# Nanobody recognition of a helix and strand on a DUF960 protein

A tyrosine on a β-strand, lying beside the nonpolar face of a helix, marked the binding site on the target, a DUF960 family protein from Vagococcus. The binder was a 119-residue nanobody.

Target: MFKNQDKRFITKGIDMRIPKEIQVVCWQLVDNLVKEKEVEVDYLQIFEFEKHQEEKLLITHRQEEPEYQKTYELKLEESIVNFDVSKLWLIDDGENQTMLLPTEY

Starting nanobody: EVQLVESGGGLVQAGGSLRLFCAASGFNFDDSIFAWLRQAPGKRREWVALIIHDEGPLYAKSVKDRFTISRDNAKNTVSLQMNSLKPEDTAIYFCAKLDVSDSTISFSWGQGTQVTVSS

Backbone model:
């Protein structure tokens, strides 16, 4: 899962609402999971975002089966972190890898 | 210590070309993601191009087909070839690297290099 990076796409909702820096971070965290081989990589990768103390963004990367979860603290300039989305998905459907909002599925 | 040093900026006529360079040290260059960003006067910093470890590069729509990002792993450098320059390309250009550690994610930027495109 998530091995062929030539087939990566984003939806309009992601393009409009998620800063490019956050998009790159999410793709990189999936690539790290694939490289580390700690768990079998699931077709659905879930990213959750929580503002903490206004200057920090918590990013939780998780998958359901097999279960995996890791939380990261992100430091960015305030203007880059100013977005209000709380969750996004990365889905590998066998042909394409797509970043989307859950409401776009 | 992560160090990124941009160079190659300058004054150029519209339609001209420039090549920017980013010298990188203090980390494993081969496994890193690099970007070029730019900031025009009075505007927010925007991404321009990304180069991922083994993937083809990604470009902002405004520079696609005019700019080319590349990396030289032997010299630990990232470059940005800028062709068909327009006055709206005038900005400070920054080389950036994504840093991911056990529980922290950050971007490191250099000092930037000024590109000025005159009409």
């Amino acid at each position: 899962m998530f091995k062929n990076q030539d087939k990566r796409f984003i939806t309009k909702g992601i393009d409009m609402r998620i800063p490019k820096e956050i998009q790159v971070v999410c793709w990189q965290l999936v690539d790290n999971l694939v490289k580390e081989k700690e768990v079998e990589v699931d077709y659905l990768q879930i990213f959750e975002f929580e503002k903490h103390q206004e200057e920090k963004l918590l990013i939780t990367h998780r998958q359901e089966e097999p279960e995996y979860q890791k939380t990261y603290e992100l430091k960015l300039e305030e203007s880059i972190v100013n977005f209000d989305v709380s969750k996004l998905w990365l889905i590998d459907d066998g042909e394409n890898q797509t970043m989307l909002l859950p409401t776009e599925y | 210590e992560v160090q990124l040093v941009e160079s190659g900026g300058g004054l150029v006529q519209a339609g001209g070309s420039l090549r920017l360079f980013c010298a990188a040290s203090g980390f494993n260059f081969d496994d890193s993601i690099f970007a070029w960003l730019r900031q025009a006067p009075g505007k927010r910093r925007e991404w321009v191009a990304l180069i991922i470890h083994d993937e083809g590069p990604l470009y902002a729509k405004s520079v696609k087909d005019r700019f080319t990002i590349s990396r030289d792993n032997a010299k630990n450098t990232v470059s940005l070839q800028m062709n068909s320059l327009k006055p709206e390309d005038t900005a400070i250009y920054f080389c950036a690297k994504l840093d991911v550690s056990d529980s922290t994610i950050s971007f490191s930027w250099g000092q930037g290099t000024q590109v000025t495109v005159s009409s």

All structures were computed, so every effect on binding is a prediction rather than a measurement. Numbering is sequential along each chain.

Initially, the nanobody's CDR3 loop paired with the target strand through backbone hydrogen bonds to E73 and K75, and covered target helix residues V25, Q28 and L29. CDR1, CDR2 and the framework also met the helix. Each step mutated the template, the best nanobody up to that point, and was compared with it.

## CDR3 between helix and strand

Step 1 combined S101T and D102E. S101 had grazed target Y72, and D102 had made a backbone hydrogen bond to target K70. The pair was predicted to be neutral, and the template stood. T101 remained peripheral, while E102 formed a salt bridge with K70, perhaps too exposed to add much.

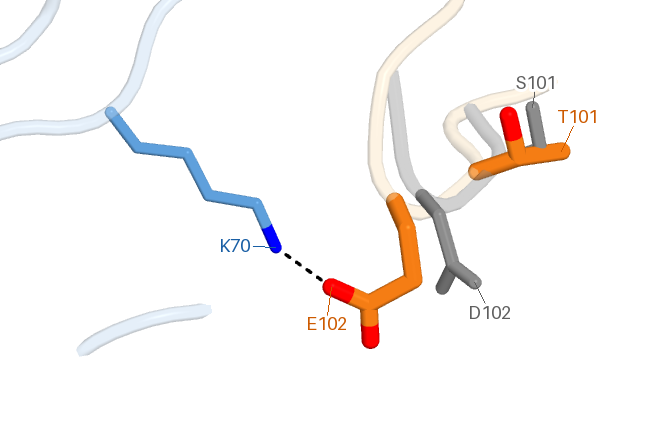
D102E and S101T near target K70, with old side chains gray, new ones orange and target residues blue. Each close-up shows one of several predicted models, with close polar atoms joined by dashes; the description keeps to bonds found in a majority of the models.

Step 2 introduced L98I, S101Y and T104L. L98 had rested against target V25 and Q28, while S101 and T104 had skimmed the strand. The calculation showed no preference, so none was kept. I98 drew back from the helix, Y101 found no lasting partner and L104 met target E73, so small gains and losses may have cancelled.

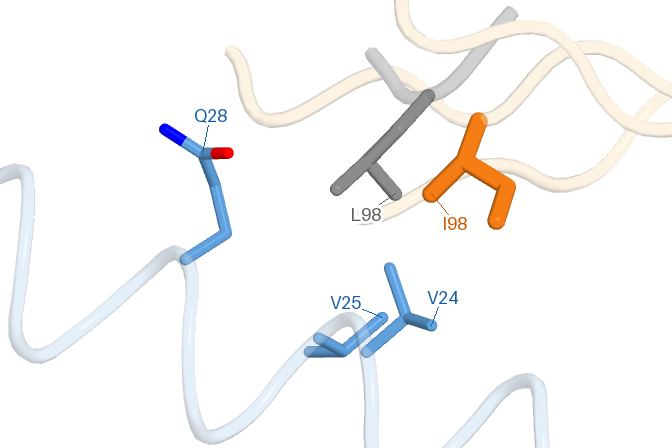
L98I beside target V24, V25 and Q28.

Step 3 paired D54G, at a CDR2 position without stable contact, with F107W, whose original ring lay against target E21 and V25. The modelled interface improved greatly, and both mutations entered the template. In a shifted pose, W107 hydrogen-bonded to target E21 and lay against E77, G54 made a backbone hydrogen bond to target Q5, and binder D31 gained a salt bridge with target K35. Tryptophan offers a donor that phenylalanine lacks, and glycine frees the backbone; either could have contributed.

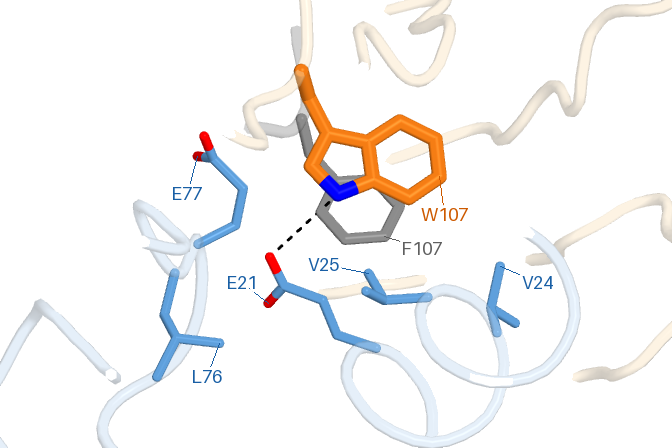
F107W among target E21, V24, V25, L76 and E77.

Step 4 made L98Y and I105V. L98 had contacted target V25 and Q28, while I105 had nestled among target V25, L29, Y72 and L74, its backbone paired with the strand. The variant was strongly disfavored by the calculation and was dropped. It could not be placed reliably on the target. Crowding by tyrosine and a gap left by valine were both plausible causes.

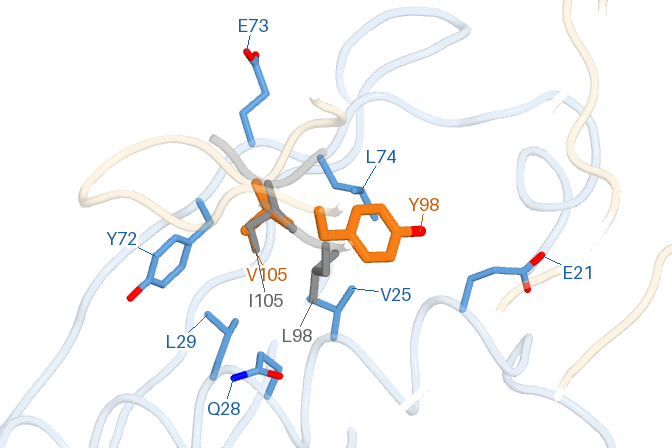
I105V and L98Y with target V25, Q28, L29, Y72 and L74.

In step 5, I105L altered the same nonpolar contact, and S101W replaced the serine bordering target Y72. The result was predicted to be highly deleterious and was discarded. L105 kept the strand pairing but lost target V25, W101 held no contact, and framework W47 lost its packing against target E21, E77 and E78. Leucine branches farther from the backbone than isoleucine and may have fitted less well.

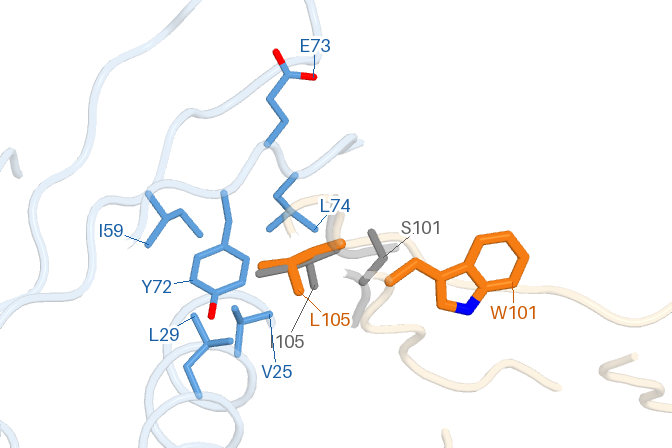
I105L and S101W with target V25, L29, Y72 and L74.

## CDR2 and the edges of the helix

Step 6 brought together I52L, L58Y and S103T. I52 had leaned on target V24, L58 had brushed target K20 and V24, and S103 had paired with the backbone of target E73. The set was predicted to be beneficial and became the template. L52 and T103 preserved their predecessors' contacts, and Y58 settled against K20, although binder R45 lost its salt bridge with target E77. An aromatic ring along the lysine's hydrocarbon stem may have helped, as may threonine's preference for strands, but neither was isolated.

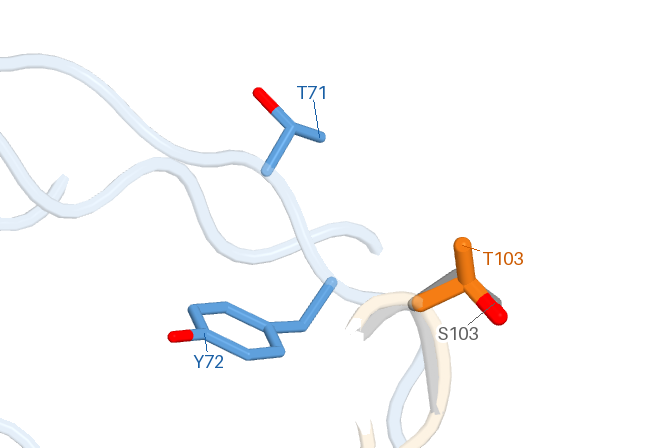
S103T beside target T71 and Y72.

Step 7 tested Y58I, at the contact with target K20, and V100T, where valine had lightly touched target Q28, L29, N32 and Y72. The modelled interface was about as good as before, and the template stayed. I58 still reached K20, suggesting that a ring was not required. T100 hydrogen-bonded to N32, possibly just repaying the cost of shedding water.

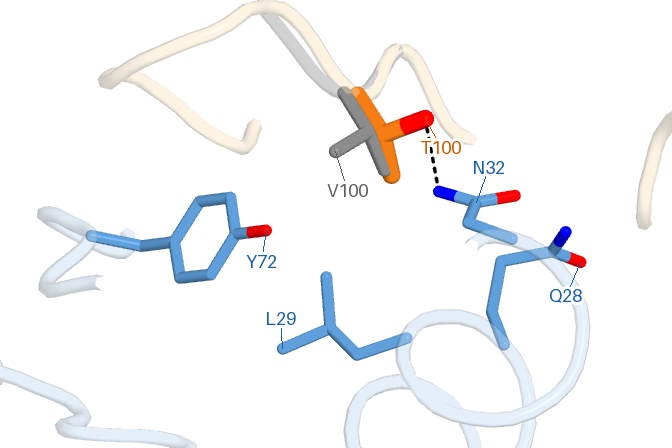
V100T among target Q28, L29, N32 and Y72.

Step 8 added charges through N28E and S101R, at residues that had grazed target K35 and Y72, respectively. Neither favored nor disfavored by the calculation, the pair was left out. Both new side chains lacked steady partners and probably faced solvent.

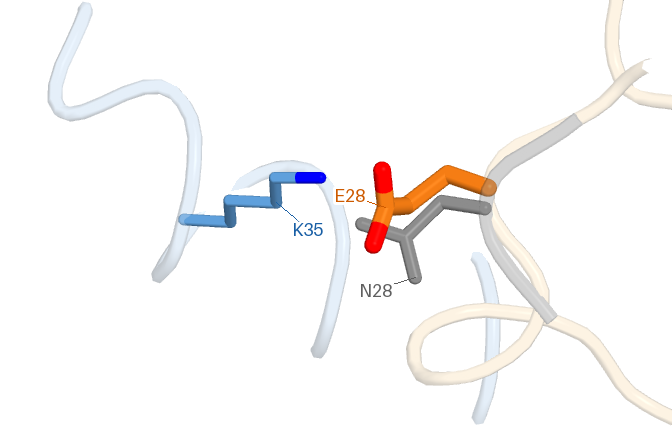
N28E near target K35.

## The strand and the target's N-terminal segment

Step 9 applied I105Q and S106A to residues that had bridged helix and strand and lain against target K75, respectively. The prediction was severely deleterious, and neither was retained. No dependable binding pose emerged. Placing a polar amide among nonpolar side chains was the likelier cause, although the alanine was not examined separately.

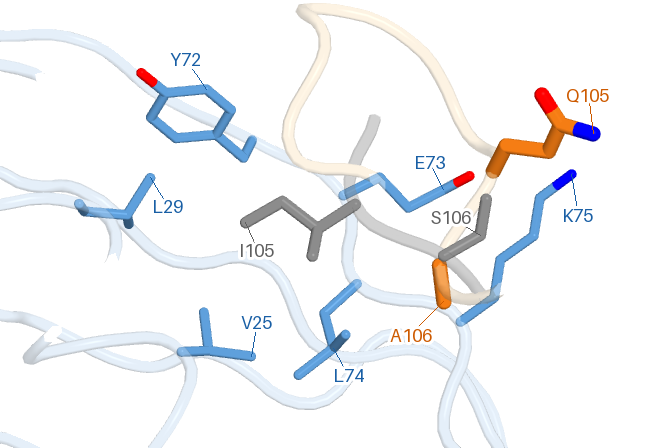
I105Q and S106A, laid onto the template's pose, with target V25, L29, Y72, L74 and K75.

Step 10 combined H53G and S101L. H53 had rested on target Q5, and S101 had bordered target Y72. The change was predicted to be neutral and was not adopted. G53 only brushed Q5 and L101 had no stable partner, suggesting that neither original side chain contributed much.

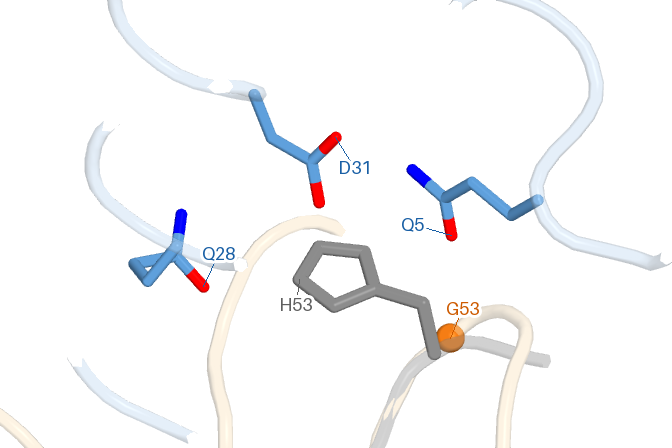
H53G with target Q5, Q28 and D31.

In step 11, S101E replaced that peripheral serine, and D102G removed an aspartate now salt-bridged to target K70. The calculation was indifferent, leaving the template in place. E101 made no lasting contact, and G102 merely skimmed target K70 and Y72. The salt bridge appeared dispensable, as ion pairs competing with water often are.

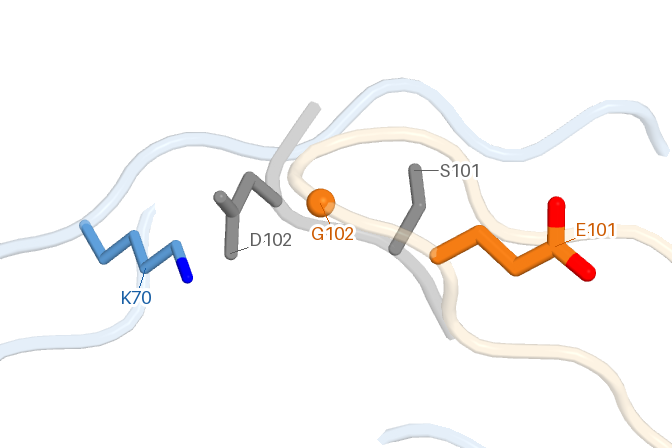
D102G and S101E near target K70.

Step 12 installed H53Y and S106W, where the old residues had met target Q5 and K75, respectively. The modelled interface neither improved nor deteriorated, and the template was unchanged. Y53 lay against target Q5 and D31 and hydrogen-bonded to target Q28, whereas W106 lost K75, which may have offset any gain.

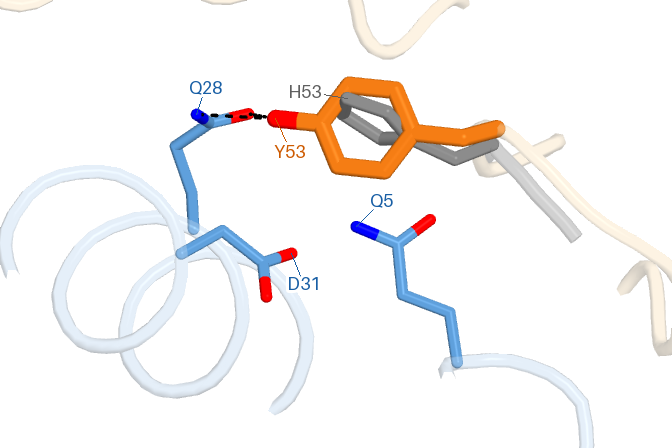
H53Y with target Q5, Q28 and D31.

Step 13 coupled V100N, at the loose contact around target L29 and N32, with I105L, between target V25, L29, Y72 and L74. The modelled interface deteriorated sharply, and the variant was rejected. N100 only grazed target N32 and Y72. As in step 5, L105 kept its backbone bonds but lost V25. That recurrence with a different accompanying mutation pointed to side-chain shape at position 105.

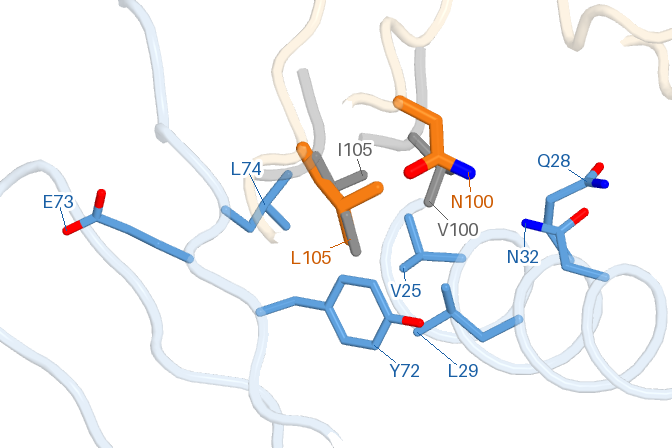
I105L and V100N with target V25, L29, N32, Y72 and L74.

Step 14 comprised H53A, E55G and S106D, at residues that had touched target Q5, R8 and K75, respectively. Together they were predicted to be neutral and were not kept. D106 stayed against K75, while A53 and G55 lost their partners, implying that these side-chain contacts with the target's N-terminal segment mattered little.

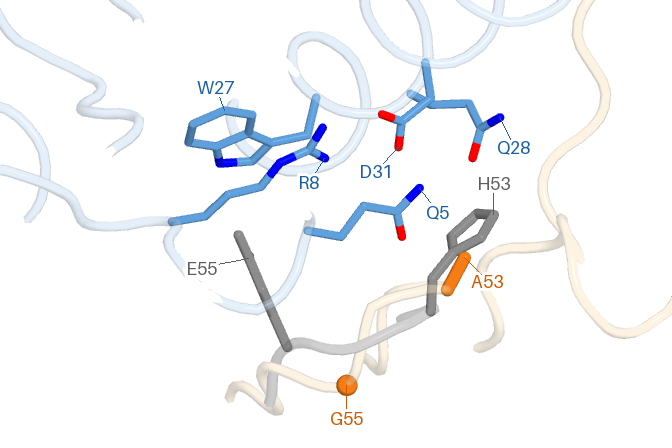
E55G and H53A with target Q5, R8, W27, Q28 and D31.

Step 15 enlarged two CDR3 residues through V100M and T104W. V100 had sat loosely between helix and strand, and T104 against target K75. The calculation disfavored the pair, which was set aside. M100 pressed against target Q28 and L29, while W104 left K75 and only brushed target Y72 and E73. Neutral variants had also lost that K75 contact, so added bulk seemed the more plausible cause.

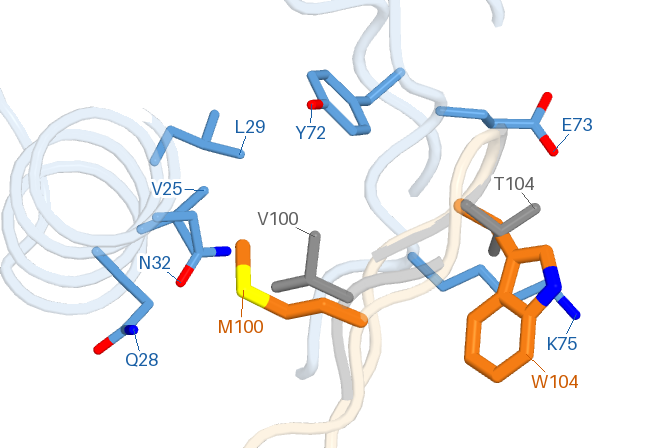
V100M and T104W with target Q28, L29, Y72, E73 and K75.

Step 16 joined E55G, D102G and T104L, whose original residues had engaged target R8, K70 and K75, respectively. No appreciable effect was predicted, and the template held. G55 lost contact, G102 and L104 only skimmed the strand, and binder R45 regained its salt bridge with target E77. The three original side chains again appeared secondary.

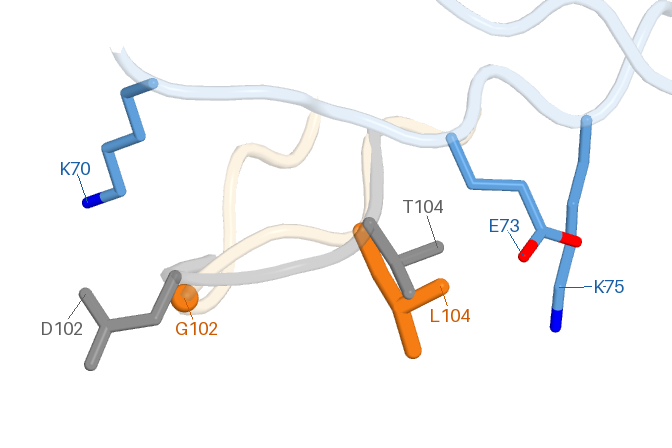
D102G and T104L with target K70, E73 and K75.

## CDR1 and neighboring loops along the helix

Step 17 introduced I33S and G56N. I33 had lain against target V24 and Q28, whereas G56 had no steady partner. The pair was favored by the calculation and carried forward. S33 formed side-chain and backbone hydrogen bonds with Q28, and N56 grazed target Q5. Binder D31 also gained a backbone hydrogen bond to Q28, binder L50 reached V24, and binder H53 bonded to target D31. A small polar residue may have suited the glutamine's amide better, although the effect of N56 could not be separated.

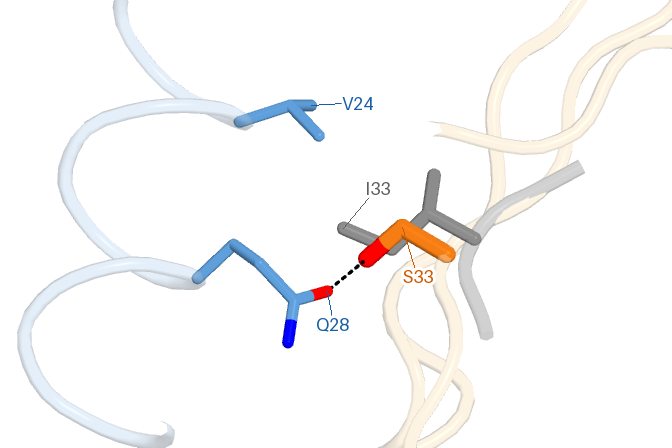
I33S beside target V24 and Q28.

Step 18 made H53A and D102G, removing side chains that had hydrogen-bonded to target Q5 and D31 and formed a salt bridge with target K70, respectively. The outcome was predicted to be neutral, and the template remained. A53 scarcely reached Q5, and G102 made a backbone hydrogen bond to K70. Binder W107 lost its hydrogen bond to target E21, suggesting that this bond alone did not explain step 3.

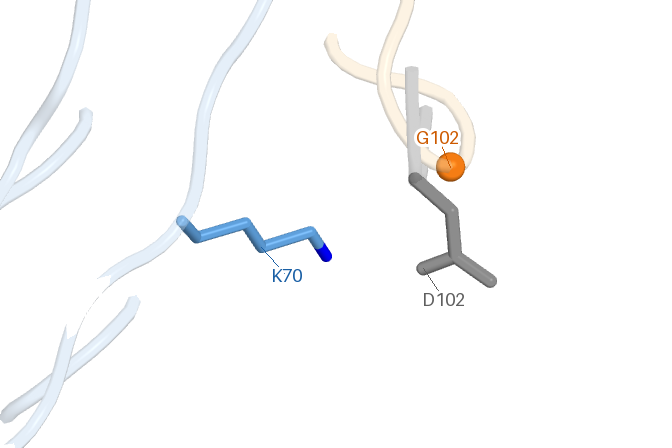
D102G near target K70.

Step 19 combined D31E, Y58F and L98I. Binder D31 had bonded to target Q28 and K35, Y58 had covered target K20 and V24, and L98 had contacted target V25 and Q28. The modelled interface deteriorated greatly, and none was retained. E31 kept the K35 salt bridge but lost the backbone bond to Q28, F58 left the helix and only grazed target I10, and I98 kept both partners. The losses at positions 31 and 58 were plausible causes, since L98I had appeared in a neutral variant, though on an earlier template.

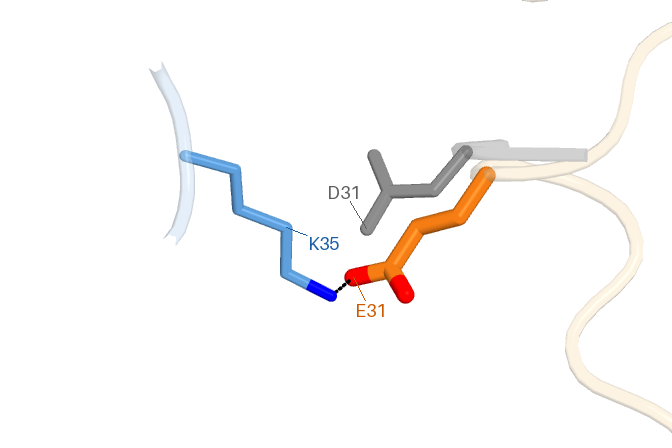
Binder D31E near target K35.

## The complete interface

The best design was the template established in step 17, carrying I33S, I52L, D54G, G56N, L58Y, S103T and F107W. The calculation strongly favored it over the starting nanobody, and its interface was modelled with confidence.

Final nanobody: EVQLVESGGGLVQAGGSLRLFCAASGFNFDDSSFAWLRQAPGKRREWVALILHGENPYYAKSVKDRFTISRDNAKNTVSLQMNSLKPEDTAIYFCAKLDVSDTTISWSWGQGTQVTVSS

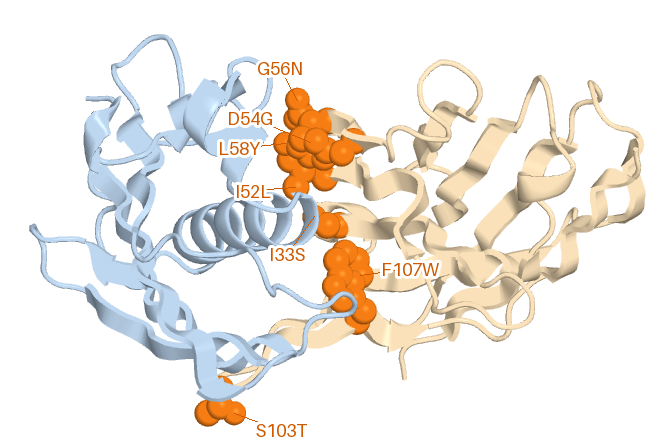
The final complex, with the target pale blue, the binder pale orange and side chains that differ from the start as orange spheres.

The predictions favored a CDR3 backbone paired with target E73 and K75, with isoleucine at binder position 105 set among target V25, L29, Y72 and L74. Around this core, the preferred binder placed L98 on target V25 and Q28, W107 and W47 beside target E21, leucines 50 and 52 on target V24, and tyrosine or isoleucine at 58 against target K20. Its polar contacts came from S33 at target Q28, D31 at target Q28 and K35, and a flexible G54 near target Q5. Because mutations came in groups, these individual preferences remained inferences.

Binder positions 28, 53, 55, 101 and 102 tolerated substitution, and extra peripheral contacts brought little predicted benefit. The calculation argued against valine, leucine or glutamine at 105, against enlarging 100 and 104 together, and against the seemingly conservative combination of D31E, Y58F and L98I.